The target was an archaeal protein, the regulator of competence-specific genes.

Target sequence: MTKWKKASEELGELIGESVSEYEVEFRKMFGSPVYFVNGNMFIGVHGDGIMLRLQEEDQQKLYDEYDEAAPFTPNGRRMREYALIPPAVYDDEIEFRKWLDISYSYVSSLPKKEKKEKKKKAAPKKTKKSEK

Starting minibinder sequence: QELQLSGGKVRTPEDMRRVAQYQNYMWDRFAELWERFRRDGHTPELREAYNEFMEDQDRFNELMEQYENQ

Structure prediction before any mutation:
């Protein structure tokens, strides 16, 4: 049973300040603030948690160091390459910066994804029922 | 596929339940796309499906922004 998860405004502000030195693009995803690097998800808020993209090897290091770190499983299904970052990490500026740099380096190395484009009216197929 | 609500916005408890279900649907859809990217690589078909997913995300986010700003 899953309820609507409203993103923490405080965590949104925290990650926004923390990533300001990186080349990122802000976008809402799943109703929550998320930052992308070349079209690849980098970091975001999920409810009262922070999700961060990390290679499996780096996730294992995170779990070995922090008992409260966990795989990201937003709907009971694990999202590989994403971890929940615990307060012990994101409340420590030096530690958080370390993991941000690890993540950013990895995500920056990924193939660039095309950004969403505004749909052109090239095929103005019937939208559903505009009776007016 | 489309999120249908009373009068096109979140108005009732049932609308909120549909929004919660749609949020879960979007997570499942993203997870499936992620697994296909891992299995098959970055094919044109998968990139197009990802772009369609991102468009649906934009519409969902706009809806929730309107609800939160009422």
């Amino acid at each position: 049973m899953t309820k609507w998860k409203k993103a923490s405004e405080e965590l949104g502000e925290l990650i926004g300040e923390s990533v300001s030195e990186y080349e990122v693009e802000f976008r809402k995803m799943f109703g929550s603030p998320v930052y992308f690097v070349n079209g690849n998800m980098f970091i975001g808020v999920h409810g009262d948690g922070i999700m961060l993209r990390l290679q499996e090897e780096d996730q294992q290091k995170l779990y070995d160091e922090y008992d409260e770190a966990a795989p990201f499983t937003p709907n009971g299904r694990r999202m590989r390459e994403y971890a929940l970052i615990p307060p012990a990490v994101y409340d420590d500026e030096i530690e958080f910066r370390k993991w941000l740099d690890i993540s950013y380096s990895y995500v920056s190395s990924l193939p660039k994804k095309e950004k969403k484009e505004k749909k052109k009216k090239a095929a103005p197929k019937k939208t559903k029922k505009s009776e007016k | 596929q489309e999120l249908q609500l009373s009068g096109g916005k979140v108005r009732t408890p049932e609308d909120m339940r549909r929004v919660a279900q749609y949020q879960n649907y979007m997570w499942d859809r993203f997870a499936e796309l992620w697994e296909r990217f891992r299995r098959d690589g970055h094919t044109p078909e998968l990139r197009e499906a990802y772009n369609e997913f991102m468009e649906d995300q934009d519409r969902f986010n706009e809806l929730m922004e309107q609800y939160e700003n009422q």

Every structure here, and every verdict on whether binding rose, fell or held steady, was computed rather than measured.

## Candidate 1: A20M and F37Y

Let's begin with two mutations in the binder's first helix, where A20 lay against the target's K3 and W4, and F37 against its K113. The pair ranked about the same as the start, which remained the running best. Methionine kept only the contact with W4, while tyrosine just grazed target P111. Neither larger side chain seemed to find much more to hold.

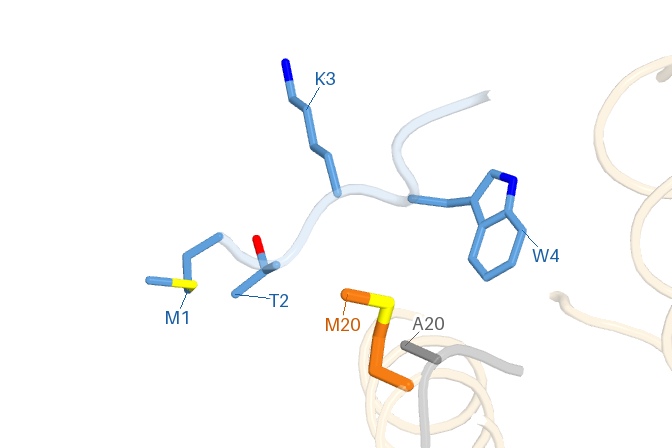
A20M beside target M1, T2, K3 and W4, with the old side chain gray, the new one orange and target residues blue. Only one of the repeated predictions is pictured each time, with dashes for its possible hydrogen bonds; some don't hold up in repeat predictions, and the text doesn't count them.

## Candidate 2: F30V and R47M

Notice that both chains had an F30. The binder's touched target F30, M41 and M79, while binder R47, in the second helix, skimmed target E114. With F30V and R47M, the design was predicted to bind more tightly and became the running best.

Valine still met target F30 and M79, and M47 only brushed the target. Nearby, binder W34 traded its contact with target R53 for one with M41 and a hydrogen bond to Y82. Perhaps the smaller valine let the tryptophan settle differently, though neither mutation was tested alone.

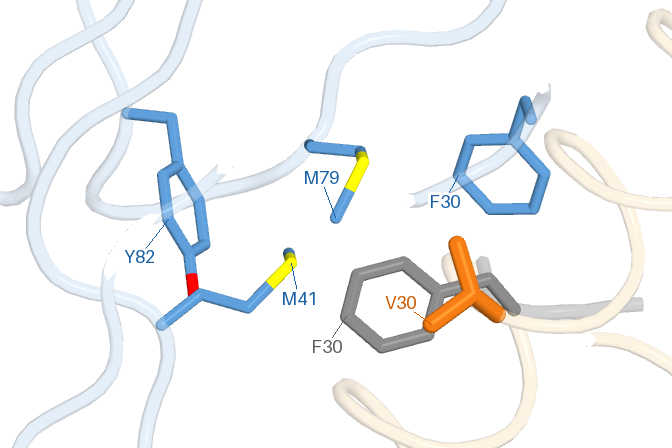
F30V on the binder, with target F30, M41, M79 and Y82.

## Candidate 3: N24A and F37L

In the first helix, binder N24 had rested on target N75, and F37 on target K113. Changing them to alanine and leucine left predicted binding about level, and neither was kept. A24 hydrogen-bonded to N75 through its backbone, and leucine still reached K113, which suggested that neither original side chain was essential.

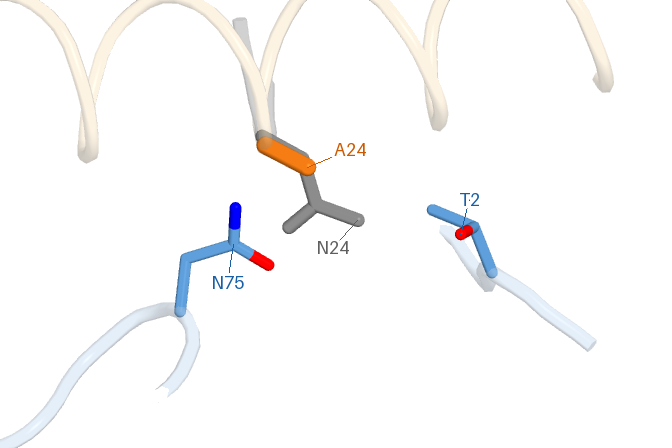
N24A near target T2 and N75.

## Candidate 4: N24L and N61D

Here binder N24, next to target N75, became leucine. Binder N61, which touched target K28 and hydrogen-bonded to its backbone, became aspartate. The ranking hardly moved, so the running best stood.

Leucine added contact with target T2 and a backbone hydrogen bond to N75. Aspartate stayed against K28 but lost the hydrogen bond, as you might expect of a side chain with no donor. Gains and losses may have cancelled.

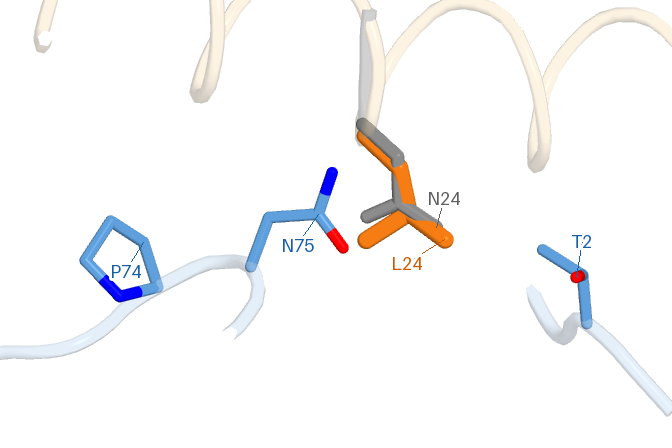
N24L with target T2, P74 and N75.

## Candidate 5: W34E

Now consider binder W34, which lay against target M41, Y82 and K113 and hydrogen-bonded to Y82. Replacing it with glutamate was expected to help, and W34E joined the running best.

Glutamate preserved both the contact and the hydrogen bond with Y82, and formed a salt bridge with target R53. Next door, binder E35 paired with target R80. This mutation came alone, so it earned the credit. The likely reason was that an acid suited this arginine-bearing patch better than a bulky neutral ring did.

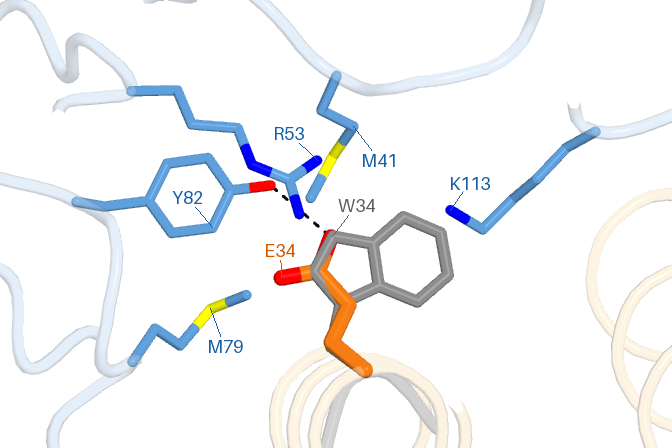
W34E among target M41, R53, M79, Y82 and K113.

## Candidate 6: M26Q

Binder M26 leaned on the ring of target F30. With glutamine there, the design ranked about the same and was set aside. Glutamine touched the same ring, presumably because it offered a similar reach despite its polar tip. Elsewhere, binder N61 gained a hydrogen bond to the target backbone while binder Q57 lost its own.

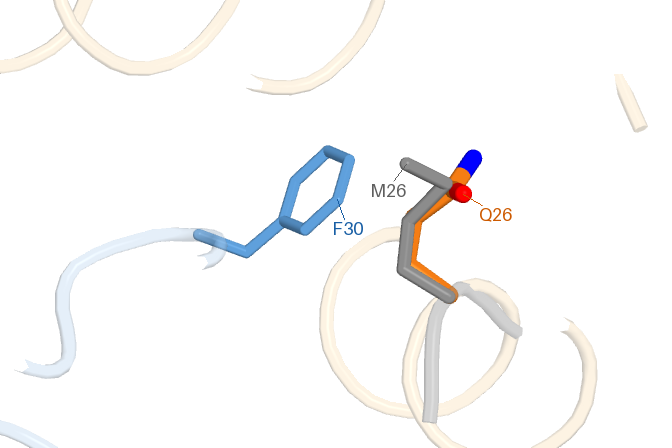
M26Q beside target F30.

## Candidate 7: Y50F

What did the hydroxyl of binder Y50 contribute? This second-helix tyrosine hydrogen-bonded to the backbone of target G39 and lay along target K113. Y50F was predicted to bind about as tightly, and tyrosine stayed. Phenylalanine retained the K113 contact without the hydrogen bond, so that bond apparently added little.

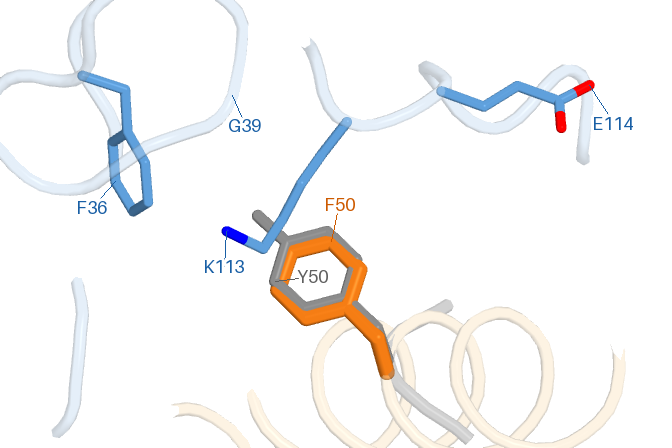
Y50F with target F36, G39, K113 and E114.

## Candidate 8: H42S and M47Y

In the loop between the binder's helices, H42 touched target P111 and hydrogen-bonded to the backbone of K112. Binder M47 by now rested on target K113 and E114. Together, H42S and M47Y ranked worse and were dropped.

Serine scarcely reached P111, while tyrosine took over the bond to K112 and touched K113. Losing the histidine's fit may have cost more than tyrosine returned, but either mutation could have been responsible.

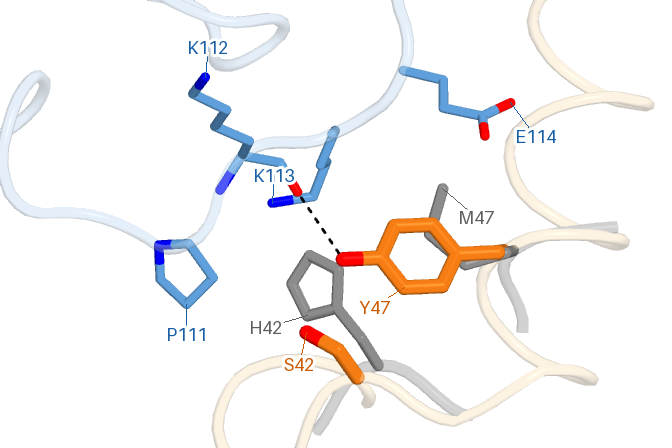
M47Y and H42S along target P111, K112, K113 and E114.

## Candidate 9: M26W and E48Q

This candidate put tryptophan at binder M26, against target F30, and glutamine at binder E48, which had no lasting contact with the target. It was predicted to bind far more weakly, and the running best held.

Tryptophan reached target M29 as well as F30, and Q48 remained unengaged. Further along the first helix, however, binder D28 lost touch with target N75, and binder E32 lost its salt bridge to target R77. The big ring may have nudged that helix, although the charge removed at position 48 could also have mattered.

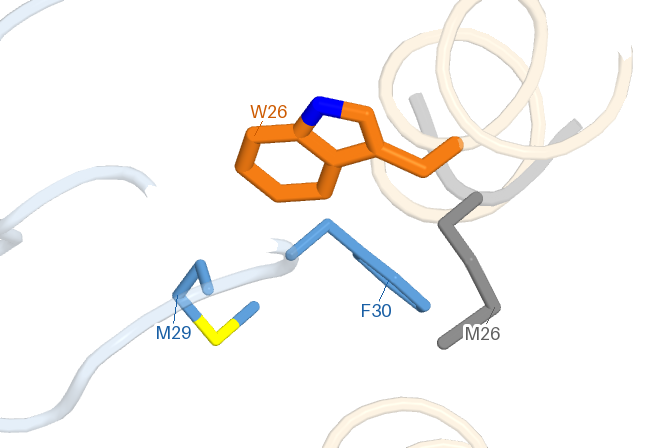
M26W beside target M29 and F30.

## Candidate 10: V30I

Binder V30 sat against target F30 and M79, and isoleucine lengthened it by one carbon. That was expected neither to help nor to hurt, so valine remained. Isoleucine touched target F30 but no longer M79. The site appeared to accept either branched hydrophobic residue, with no reward for the extra size.

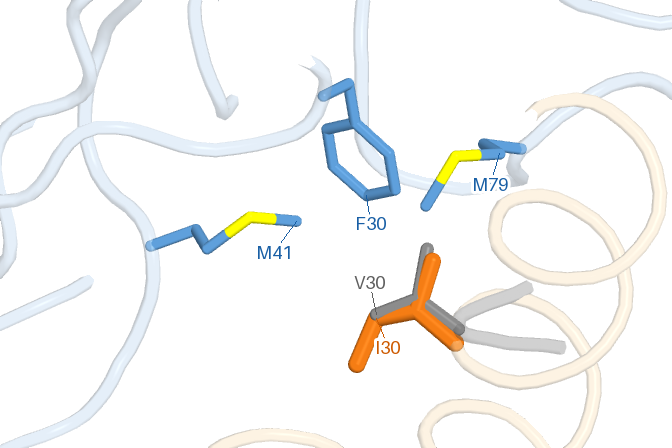
V30I with target F30, M41 and M79.

## Candidate 11: E55Q and N61W

Over in the second helix, binder E55 touched target K118, and binder N61 held target K28 by contact and a hydrogen bond to its backbone. E55Q with N61W ranked level with the running best and was not adopted. Glutamine found no steady partner, while tryptophan lay across target K28 and G31. Its broader surface may have made up for the missing hydrogen bond.

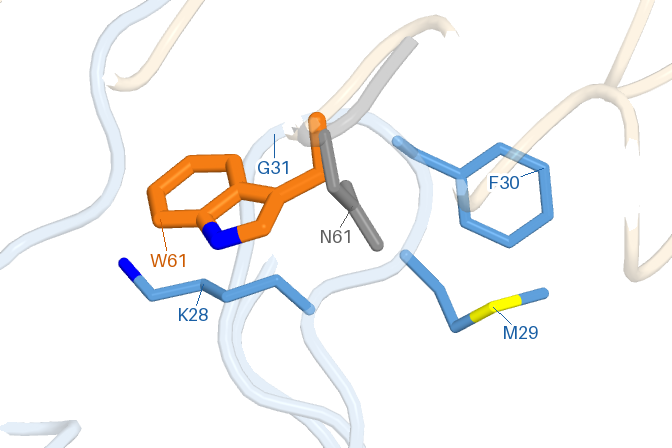
N61W near target K28, M29, F30 and G31.

## Candidate 12: R11L and M26Q

Binder R11, in the loop before the first helix, had no stable target contact, and binder M26 still leaned on target F30. With R11L and M26Q, the design was predicted to bind far more tightly, and both entered the running best.

Leucine only grazed target W4, and glutamine kept the F30 contact. Binder Q23 shifted from target W4 onto F30, giving up its hydrogen bonds to the target backbone, and the backbone of binder Q70 bonded to target K6. Remember that M26Q alone had changed little in this same design. That pointed to R11L, by itself or in combination, though the contacts did not explain so large a gain.

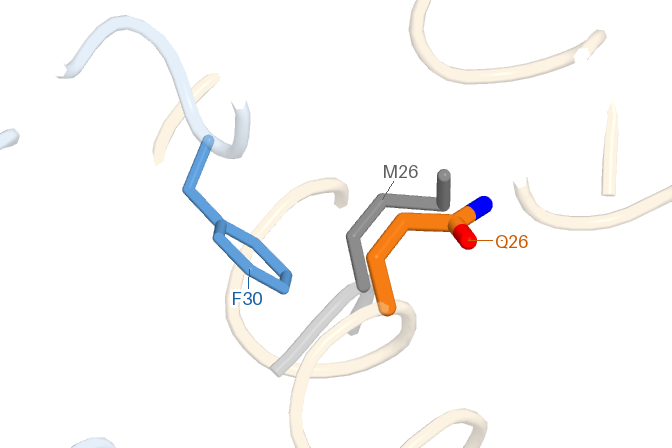
M26Q next to target F30.

## Candidate 13: H42V and A49E

Binder H42 now lay along target P111, K112 and K113, still bonded to the K112 backbone, whereas binder A49 had no regular partner. H42V with A49E made little difference to predicted binding, and neither was carried forward. Valine only skimmed P111 and K112, and glutamate stayed unengaged. So histidine looked replaceable here, a caution against blaming candidate 8 on its loss alone.

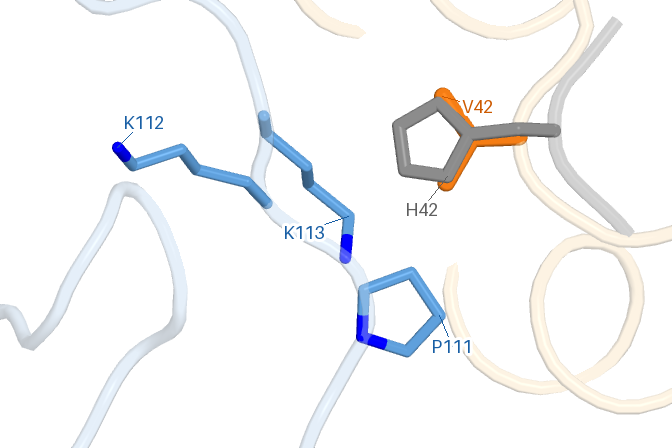
H42V with target P111, K112 and K113.

## Candidate 14: D58E

In the second helix, binder D58 formed a salt bridge with target R27. Lengthening it to glutamate gave about the same ranking, and aspartate stayed. The longer acid made only glancing contact with R27, suggesting that this particular salt bridge carried little weight.

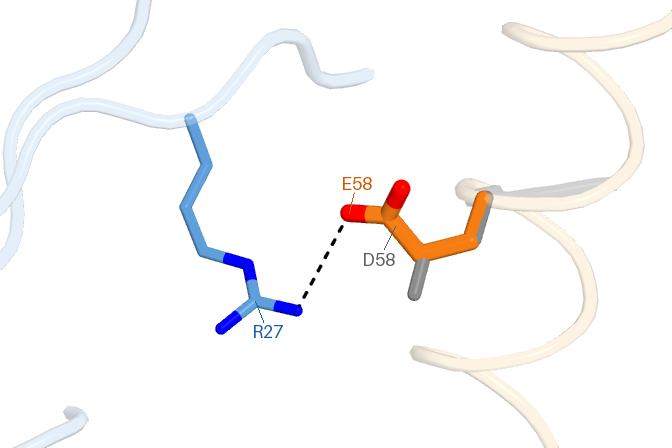
D58E beside target R27.

## Candidate 15: N24A and R38A

Two first-helix residues became alanine. Binder N24 had hydrogen-bonded to target N75, and binder R38 had formed a salt bridge with target E81 while lying against the like-charged target R80. The pair was expected to hurt and was left behind.

A24 still touched N75 and kept its backbone hydrogen bond. A38 lost contact with the target, and the bridge from binder E35 to R80 disappeared too. Since N24A had been tolerated in candidate 3, R38A was the likelier cause, though it was not isolated.

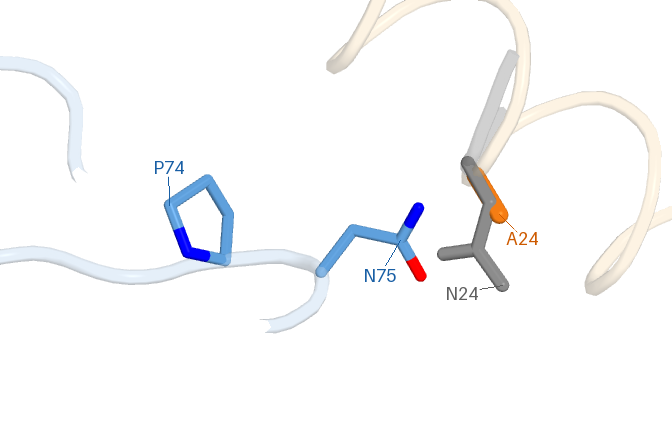
N24A near target P74 and N75.

## Candidate 16: E34D and F37M

Recall that binder E34 paired with target R53 and hydrogen-bonded to Y82, while binder F37 rested on target K113. With aspartate and methionine in their places, the design was predicted to bind more weakly, leaving the running best unchanged.

Methionine kept the K113 contact. Aspartate held the salt bridge but no longer reached Y82. Because position 37 had accepted other residues, the shorter acid was the more plausible explanation: position 34 seemed to need length as well as charge.

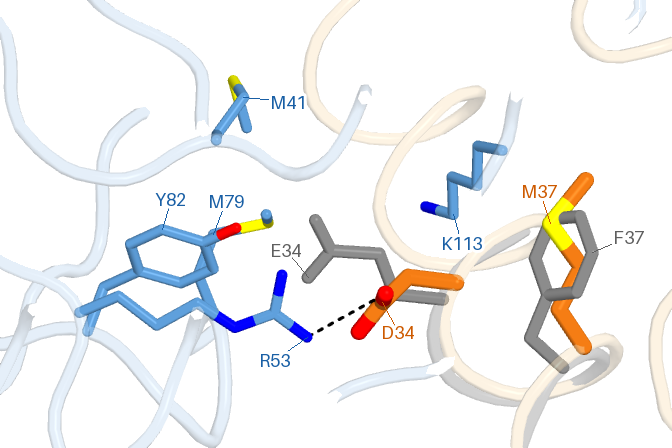
E34D and F37M among target M41, R53, M79, Y82 and K113.

## Candidate 17: R38E and F53Y

R38E reversed the charge of the binder residue beside target R80 and E81. F53Y added a hydroxyl to a second-helix ring lying on target M29 and F30. This candidate ranked far worse and was discarded.

It could not be placed reliably on the target, so there were no new contacts to interpret. Repulsion from E81 was one possibility and a polar group in a hydrophobic spot another, but both remained conjecture.

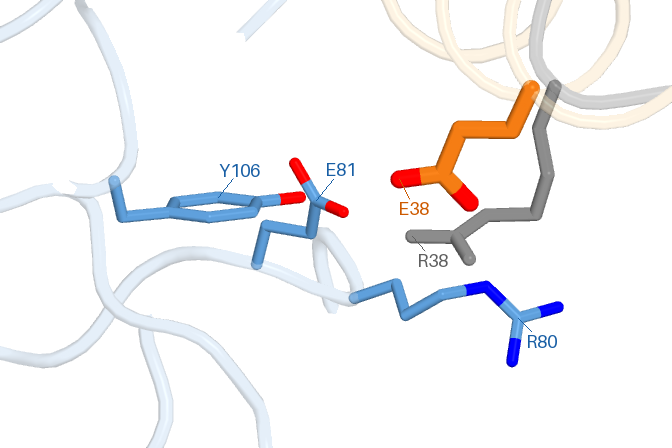
R38E, with the variant laid onto the earlier design's pose, near target R80, E81 and Y106.

## Candidate 18: N24S

Binder N24 touched target N75 and hydrogen-bonded to it through both side chain and backbone. Serine was expected to leave binding much as it was, and asparagine stayed. Only the backbone bond survived, consistent with the side chain mattering little at this position.

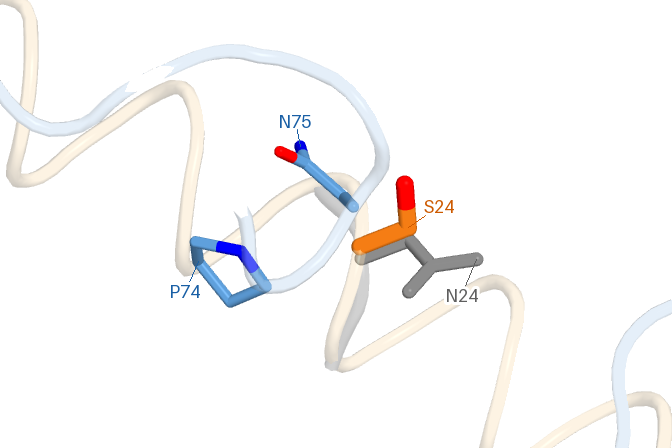
N24S with target P74 and N75.

## What the predictions favored

The overall best was candidate 12, carrying R11L, M26Q, F30V, W34E and R47M. It ranked far better than the start, and its interface was predicted with confidence.

Final sequence: QELQLSGGKVLTPEDMRRVAQYQNYQWDRVAELEERFRRDGHTPELMEAYNEFMEDQDRFNELMEQYENQ

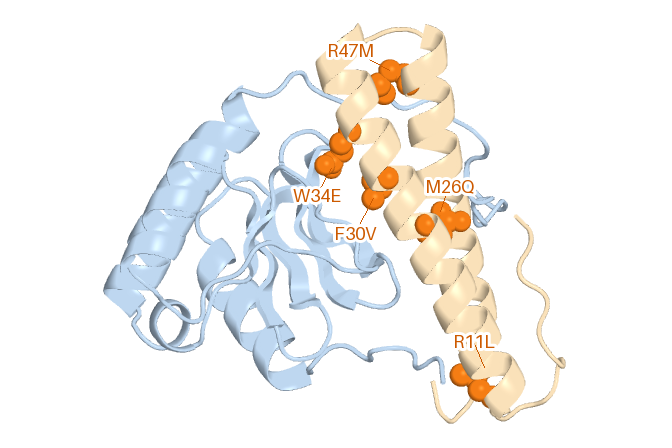
The whole final complex, with the target pale blue, the binder pale orange and side chains that differ from the start as orange spheres.

So what did this target want? The modelled interface had a largely hydrophobic center. Binder W27, V30, F53 and M54 covered the patch around target M29, F30 and M79, and binder Q23, Q26 and Q57 also gathered on target F30. Binder V19, A20 and M64 met target W4. Many of these positions were never varied, so their importance rested on the structures alone.

Around that center, the clearest preference was for glutamate at binder position 34, an acid long enough to reach both target R53 and Y82. The predictions also favored a modest branched hydrophobic residue at 30 alongside methionine at 47, and leucine at 11 alongside glutamine at 26. They supported keeping arginine at 38, facing target E81, and phenylalanine at 53. Binder positions 24, 37, 50, 58 and 61 each accepted a substitute with little predicted effect.

The predictions argued against tryptophan at 26, a shortened acid at 34, removing or reversing the charge at 38, tyrosine at 53, and serine at 42 with tyrosine at 47. Each of those warnings came from paired mutations, so they applied most firmly to the combinations tried.